# Computed redesign of a minibinder against an NTF2-like protein

## The starting design and how it sits

The target is a nuclear transport factor 2 family protein from Rhodocyclales, possibly a single domain of it. The binder is an 87-residue minibinder.

Target sequence: MSTTPSNLRRRILGLFVSSLMLTACGAEIRPGRPDPLRTEVQDLVSELERSLRFGGWSAVEHYFSSDYRGYLNDLREHFDNQRRHKLAFDVQLMINRILQQENLINVSVSWWQRWNDLQGKPHKANGTSELILRRERGELRIIDIRRPFFSGKP

Starting binder sequence: MKELTLEELKKLDGNFKFVEEYVDEDDPDKITVTFESEDLRLAFNFNDGEYPLAIKQIIDEDYYEAIAFAFLEKEEAEKLVEKYLNN

In silico complex, binder last:
Amino acid sequence: MSTTPSNLRRRILGLFVSSLMLTACGAEIRPGRPDPLRTEVQDLVSELERSLRFGGWSAVEHYFSSDYRGYLNDLREHFDNQRRHKLAFDVQLMINRILQQENLINVSVSWWQRWNDLQGKPHKANGTSELILRRERGELRIIDIRRPFFSGKP
Amino acid sequence: MKELTLEELKKLDGNFKFVEEYVDEDDPDKITVTFESEDLRLAFNFNDGEYPLAIKQIIDEDYYEAIAFAFLEKEEAEKLVEKYLNN
Repeated sequence: MSTTPSNLRRRILGLFVSSLMLTACGAEIRPGRPDPLRTEVQDLVSELERSLRFGGWSAVEHYFSSDYRGYLNDLREHFDNQRRHKLAFDVQLMINRILQQENLINVSVSWWQRWNDLQGKPHKANGTSELILRRERGELRIIDIRRPFFSGKP
Repeated sequence: MKELTLEELKKLDGNFKFVEEYVDEDDPDKITVTFESEDLRLAFNFNDGEYPLAIKQIIDEDYYEAIAFAFLEKEEAEKLVEKYLNN
């Protein structure tokens, strides 16, 4: 069931807060202007999305740093649990924001999932997670995740 | 994949119709709005200051491949969403 167009339009317009965006930087920070960092992060998020949908844990684990700050086994358990209980699983990721601070890159990511339970009933869920990335030997690696997007409620 | 310029994005051809929205479970101000044409899926994110847009190719009913993306100004994102809501 979709939301009626008039309600959707009102919610979107009502949530748009006008702000004075004074861009202090030069030509590198403009909407619609390609940025190599954005592309590199987008490639990582897209590859992670594909691994979450089609890969095994080893494919997902590839994107994590050996210095990952959480317990990687907890993520593996959540991943394995999803594989056992979510049929016809679909996950989509989308970058919200990329913030670089010193040697870390904070990436806010929206996620949404669809699946059938073991009885064939359809479900969906969505949320936002933050990936903290660090460049290691030329590649971006995940060193922390806040609100992991593959550990939502079944 | 390719980050599109605004000019390239405006050339994106298709009869995009609203599909659904996603509201973050913890923050009702974080909204993703999605549209589909015959072969593309667009997802607009609001409430992040850069207003990113994801562009995916529809492979089948349940599968999309990311092919491009953009970061928009607020007004540009609002105009495109309003345009596609009226389709």

No binder described here has been made or tested; the structures are computed, and so are the effects on binding.

In the modelled complex, the binder's strands cover a mixed surface of the target: two helical stretches (L8 to F16 and R38 to F54), strands around Q92 to N96 and S110 to R114, and the segment from A125 to T128. Binder strand 1 runs past target L8, R11, W112 and N126. Strands 3 and 4 lie over target M94 and N96, and strand 5 reaches target R38 and Q42. The last binder helix rests near target L8 and F16, while binder loops approach target P31, P34 and R97.

Each step below is compared with the template, meaning the best design so far.

## Step 1: E20Q/E21Q

With E20Q/E21Q, this binder is predicted to grip the target worse, and the template stays. Both residues sit on strand 1. E20 forms salt bridges with target R114 and K124; E21 forms one with target R11 and packs against L8. Glutamine is similar in size but uncharged, so the loss of charge pairing with these basic residues probably matters. The edits came together, and the variant's own pose is too uncertain to read.

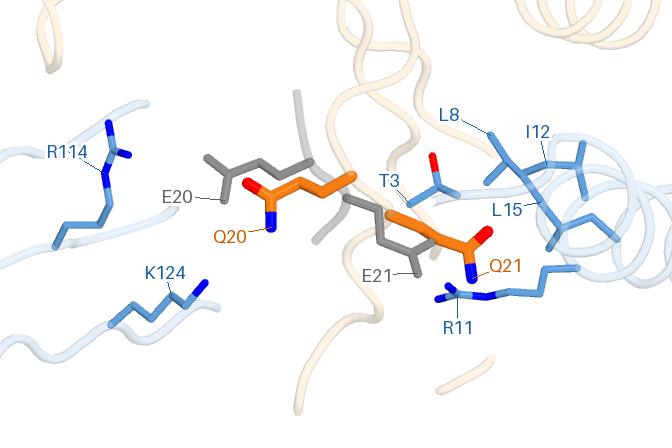
E20Q/E21Q beside target L8, R11, R114 and K124, with the old side chains in gray, the new ones in orange and the target's residues in blue. Throughout, dashed lines are the polar contacts of just the one model drawn; the discussion ignores those that don't recur across predictions.

## Step 2: K56I

In the K56I variant, predicted recognition of the target is far poorer, so the template is unchanged. K56, on strand 4, forms a salt bridge with target E49 and a hydrogen bond to Q92. Isoleucine can do neither with its side chain, and it likely leaves the acidic E49 without a partner. The model gives no dependable placement for I56.

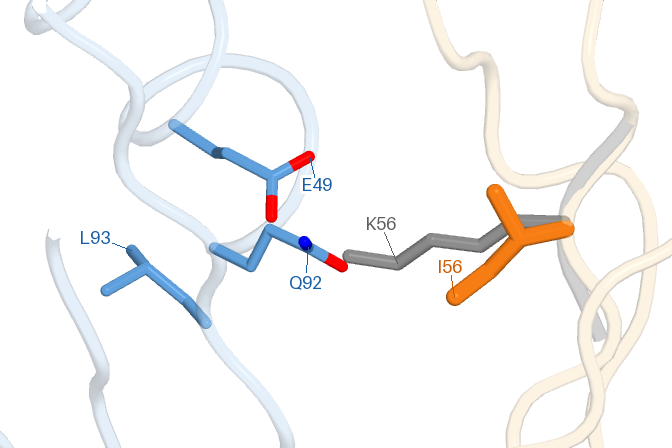
K56I laid onto the earlier design's pose, near target E49 and Q92.

## Step 3: Y22K

Following Y22K, the modelled complex is far less stable, and the template stays. Y22, on strand 1, packs against target W112 and N126 and hydrogen-bonds to R114. Lysine gives up the aromatic ring and brings a positive charge close to R114, a likely source of repulsion. The new side chain's position is not reliably predicted.

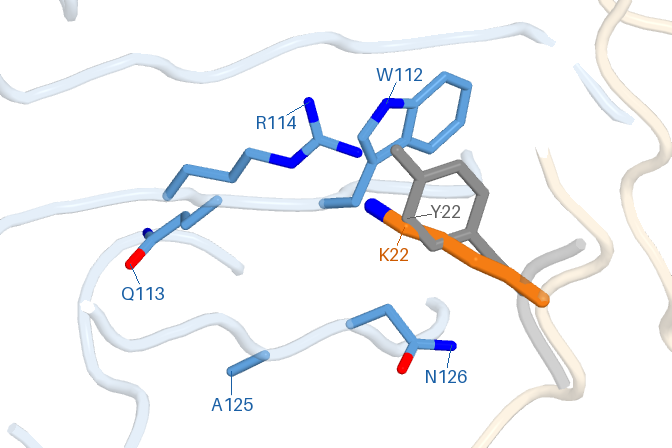
Y22K laid onto the earlier design's pose, near target W112, R114 and N126.

## Step 4: T5H

T5H is predicted to be a large loss for binding, and the template is kept. T5 lies in the loop leading into helix 1, where its small side chain packs against target P34. Histidine is bulkier and may not fit there, but one modest contact does not account for so large a drop. The variant's pose is not trustworthy enough to settle the matter.

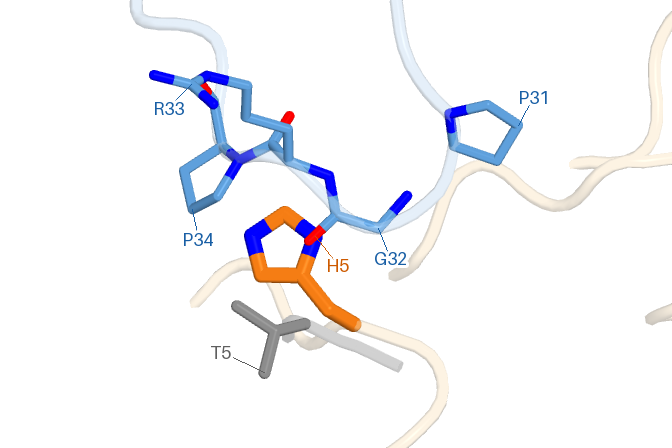
T5H laid onto the earlier design's pose, near target P31, R33 and P34.

## Step 5: F44W

With F44W, this binder is predicted to grip the target about as well as before; the edit is not carried forward. F44, on strand 3, makes only a marginal contact with target M94, and W44 does the same. Exchanging one large aromatic for another at the fringe plausibly changes little. Elsewhere, binder V81 now packs against target F16, with no visible benefit overall.

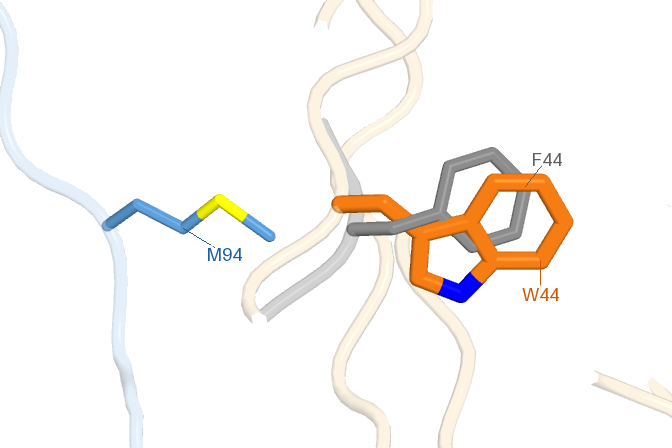
F44W beside target M94.

## Step 6: F69N

In the F69N variant, recognition of the target is predicted to be far poorer, and the template stays. F69, on strand 5, packs across target R38, T39 and Q42. Asparagine is smaller and polar, so it probably cannot replace the broad contact of the phenylalanine ring. No confident arrangement emerges for N69.

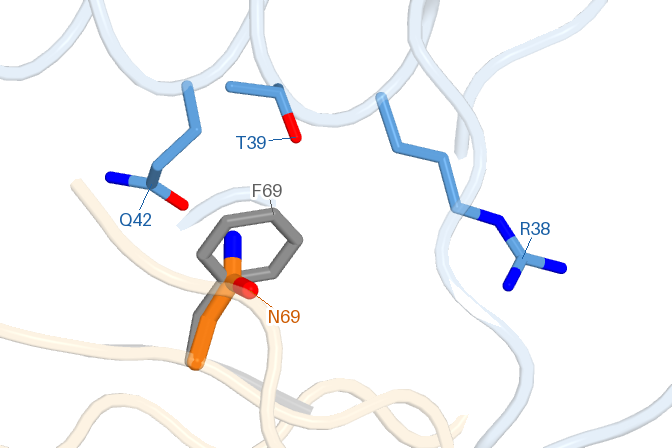
F69N laid onto the earlier design's pose, near target R38, T39 and Q42.

## Step 7: L72I/E73P

Following L72I/E73P, the modelled complex is about equally stable, and the template is retained. L72, at the end of strand 5, only grazes target P31, and I72 has no lasting contact. E73, in the next loop, packs against P31, and so does P73. Keeping that contact fits the flat result. Small shifts elsewhere also seem to cancel: binder I31 gains target R11 and F46 gains L15, while P52 loses M94.

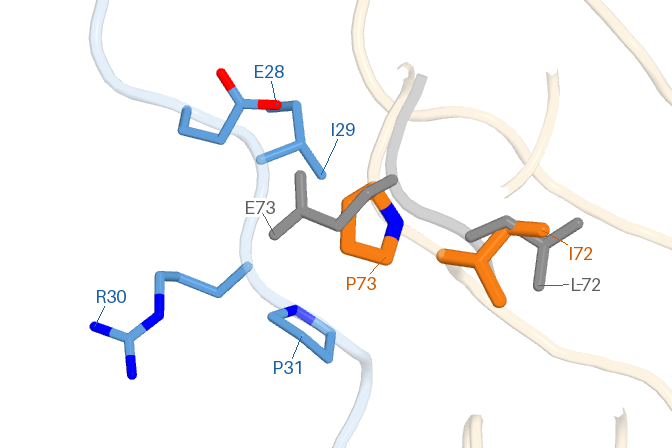
L72I/E73P beside target R30 and P31.

## Step 8: N45Q

N45Q is predicted to be a plain gain for binding, and it becomes the new template. N45, on strand 3, packs against target M94 and hydrogen-bonds to N96. Q45 keeps both contacts, also packs against N96 and adds a hydrogen bond to S110. The longer side chain, with the same amide group, probably reaches more of this polar patch. Binder K30 also gains a hydrogen bond to target T128, while D24 loses one to that residue's backbone.

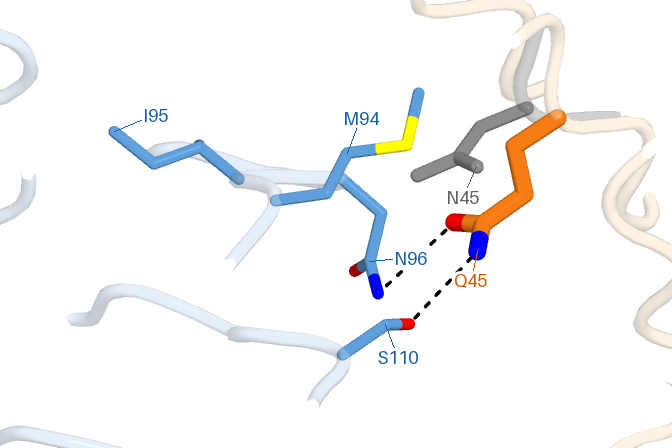
N45Q beside target M94, N96 and S110.

## Step 9: E65W/E82Y

With E65W/E82Y, this binder is predicted to grip the target far worse, so the template stays. E65, on strand 5, lies at the edge of target R50, and E82, on helix 2, lies at the edge of L13. Neither makes a strong contact to lose. Two bulky aromatics in place of two charged residues may disturb the fit, but the variant has no reliable pose and the edits are not separated.

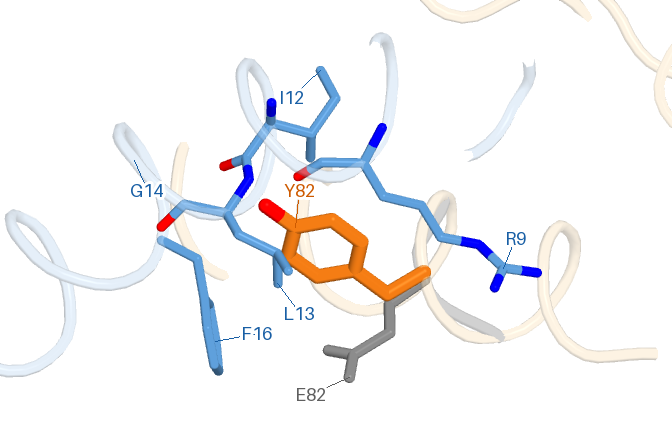
E82Y laid onto the earlier design's pose, near target R9, L13 and F16.

## Step 10: Q45N/F71L

In the Q45N/F71L variant, predicted recognition of the target is far poorer, and the template is unchanged. Q45N undoes the previous gain, giving up the hydrogen bond to target S110. F71, on strand 5, packs against target R38 and I98, and leucine lacks its aromatic ring. Q45N alone would simply restore the starting design, a plain step down rather than a large one, so F71L probably contributes to the drop. The contacts of the new side chains cannot be read with confidence.

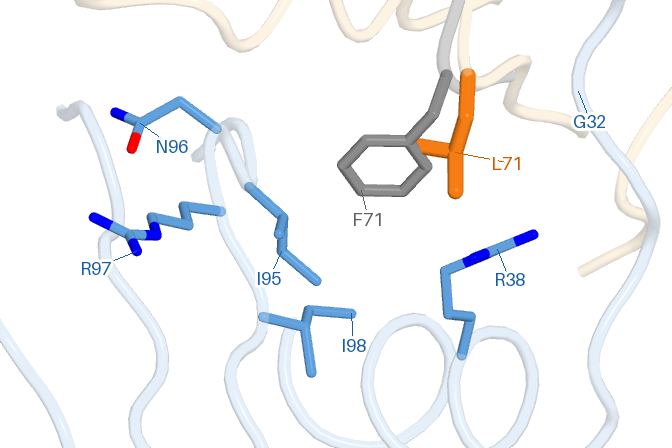
F71L laid onto the earlier design's pose, near target R38 and I98.

## Step 11: T32Q

Following T32Q, the modelled complex is about equally stable, and the edit is not kept. T32, on strand 2, has a slight contact with target M94; Q32 packs against W112 instead. The gain is probably offset elsewhere: binder Q45 and P52 lose their packing on target N96, and Y64 loses its packing on Q92, although K30 picks up a hydrogen bond to S110.

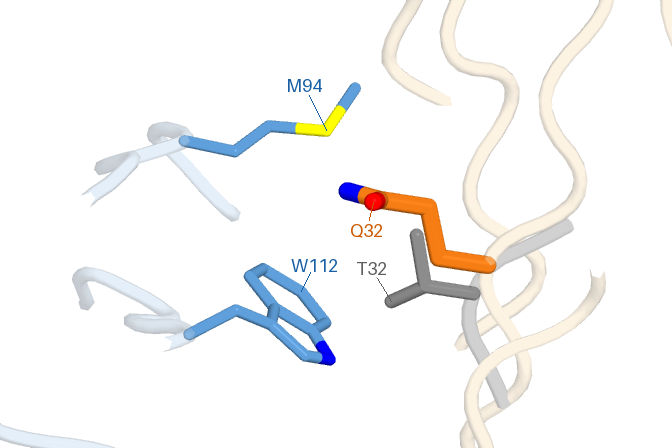
T32Q beside target M94 and W112.

## Step 12: E50S

E50S is predicted to be a gain for binding, and it joins N45Q in the new template. E50, in the loop between strands 3 and 4, packs against target R97 and forms a salt bridge with it. S50 gives that up and hydrogen-bonds to the backbone of N96. The small, neutral side chain may suit this tight spot better, though the contacts alone would not have made a gain obvious.

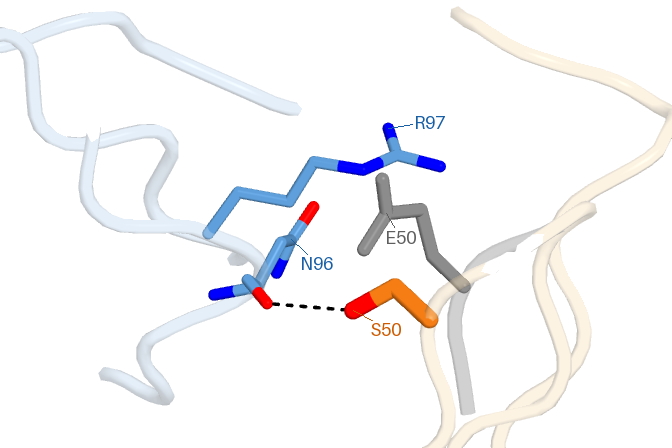
E50S beside target N96 and R97.

## Step 13: Y22F/R41K

With Y22F/R41K, this binder is predicted to grip the target better, and both edits enter the template. Y22 packs against target W112 and hydrogen-bonds to R114. F22 drops that hydrogen bond but packs against both W112 and N126. R41, on strand 3, only brushes target Q92 and W112; K41 stays close to Q92 alone. Keeping an aromatic ring against W112 probably helps, but the edits came together and neither can claim the gain. Binder E21 also gains a hydrogen bond to target T3, and K30 one to S110.

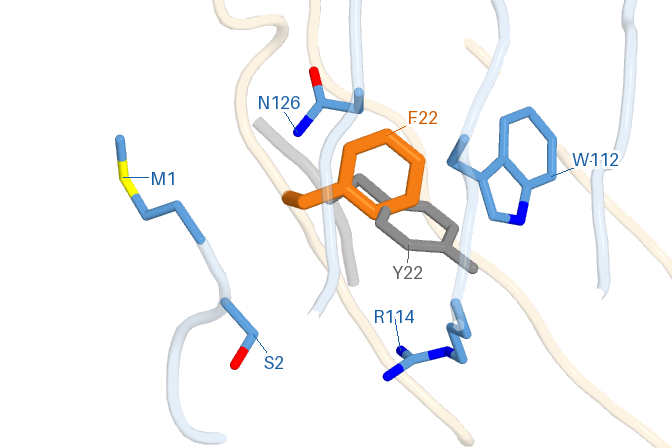
Y22F beside target W112, R114 and N126.

## Step 14: K30H/E75L

In the K30H/E75L variant, recognition of the target is predicted to be far poorer, and the template stays. K30, in the loop before strand 2, hydrogen-bonds to target S110 and T128. H30 keeps both, adds N96 and packs against T128. E75, on helix 2, has no settled target contact before or after the change. The local contacts therefore do not explain the result. Elsewhere, binder E25 loses its contacts with target N126, which may be part of the cost.

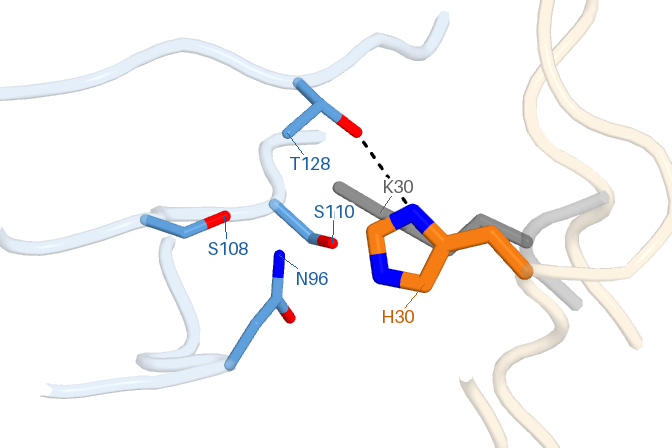
K30H beside target N96, S110 and T128.

## Step 15: F22M/K30S

Following F22M/K30S, the modelled complex is far less stable, and the template is kept. M22 still packs against target W112 but no longer against N126. S30 loses the hydrogen bonds K30 made to S110 and T128, leaving only faint contact with N96 and S110. A flexible, non-aromatic side chain and a short, uncharged one probably hold this region less well, though the two effects cannot be separated.

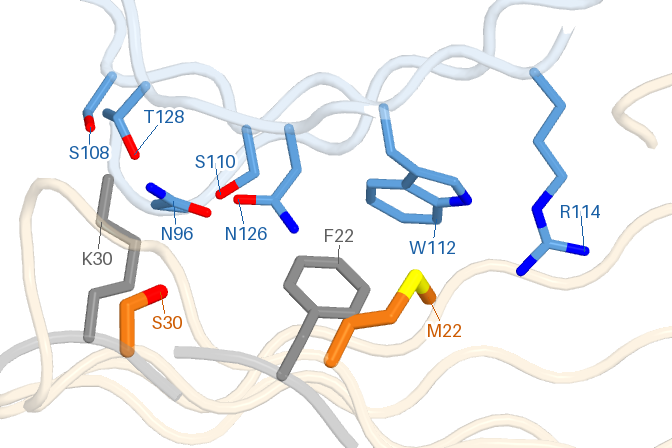
F22M/K30S beside target W112, N126, S110 and T128.

## Step 16: L6M/E73L

L6M/E73L is predicted to be a loss for binding, and the template stays. L6, on helix 1, packs against target P31, and M6 does too. E73 barely meets target R30, whereas L73 packs against P31. That added contact evidently does not pay. Binder E21 loses its hydrogen bond to target T3 and K30 loses its own to S110, which may explain part of the loss; the edits are not separated.

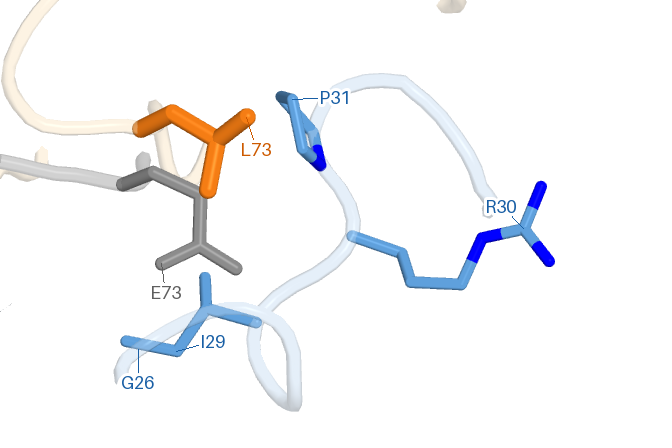
E73L beside target R30 and P31.

## Step 17: E25L

With E25L, this binder is predicted to grip the target far worse, and the template is unchanged. E25, in the loop after strand 1, packs against target N126 and hydrogen-bonds to it through its backbone. L25 keeps the backbone bond but loses the packing. A greasy side chain probably suits this polar spot poorly. Nearby, binder F22 also loses N126, and D26 loses its contacts with G127 and the backbone of T128.

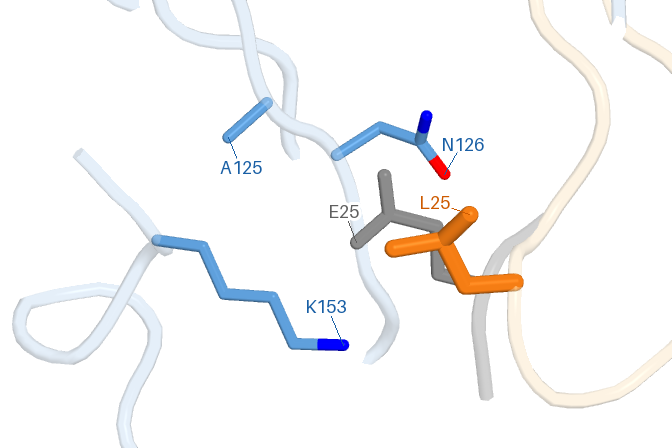
E25L beside target A125 and N126.

## The final design

The best design is the template from step 13, carrying Y22F/R41K/N45Q/E50S. It is predicted to bind far better than the starting design.

Final binder sequence: MKELTLEELKKLDGNFKFVEEFVDEDDPDKITVTFESEDLKLAFQFNDGSYPLAIKQIIDEDYYEAIAFAFLEKEEAEKLVEKYLNN

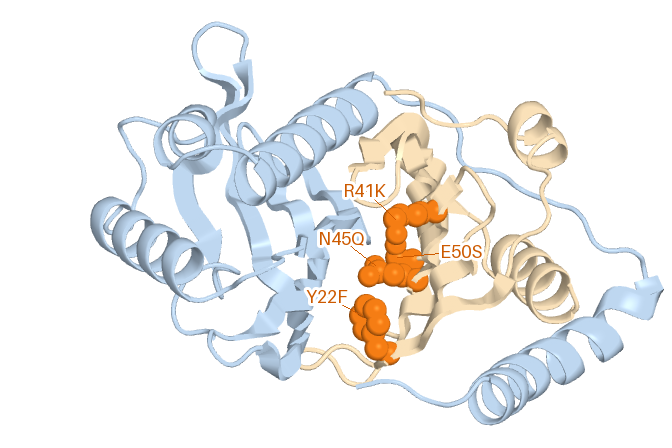
The whole final complex, with the target in pale blue, the binder in pale orange and the side chains that differ from the start as orange spheres.

## What this target wants from a binder

The predictions favor an aromatic residue at binder position 22, against target W112 and N126. Phenylalanine appears in the best design and tyrosine in the start, while lysine is strongly disfavored; methionine also fared badly, but only alongside K30S. Phenylalanine is likewise favored at 69, over target R38, T39 and Q42, and probably at 71, where leucine was tried only with Q45N.

Charge should match the target's. Lysine at 56 suits target E49 and Q92. Glutamates at 20 and 21 suit the basic R11, R114 and K124, although they were only tested as a pair. More charge is not always better, since serine at 50 is favored over glutamate beside R97.

Around target N96 and S110, glutamine at 45 is favored over asparagine. Glutamate at 25 is favored over leucine beside N126. Lysine at 30 looks worth keeping, but both of its replacements came with another edit. Threonine at 5 is favored over histidine, for reasons the contacts leave open.

Positions 32 and 44 tolerate the single changes tried. Position 73 accepts proline alongside L72I, while leucine there came with a loss shared with L6M. The predictions advise against removing the aromatics at the core of the interface, placing positive charge near R114, or putting greasy side chains at 25 and 56. They also urge caution with bulky aromatics at 65 and 82, which were tested only together.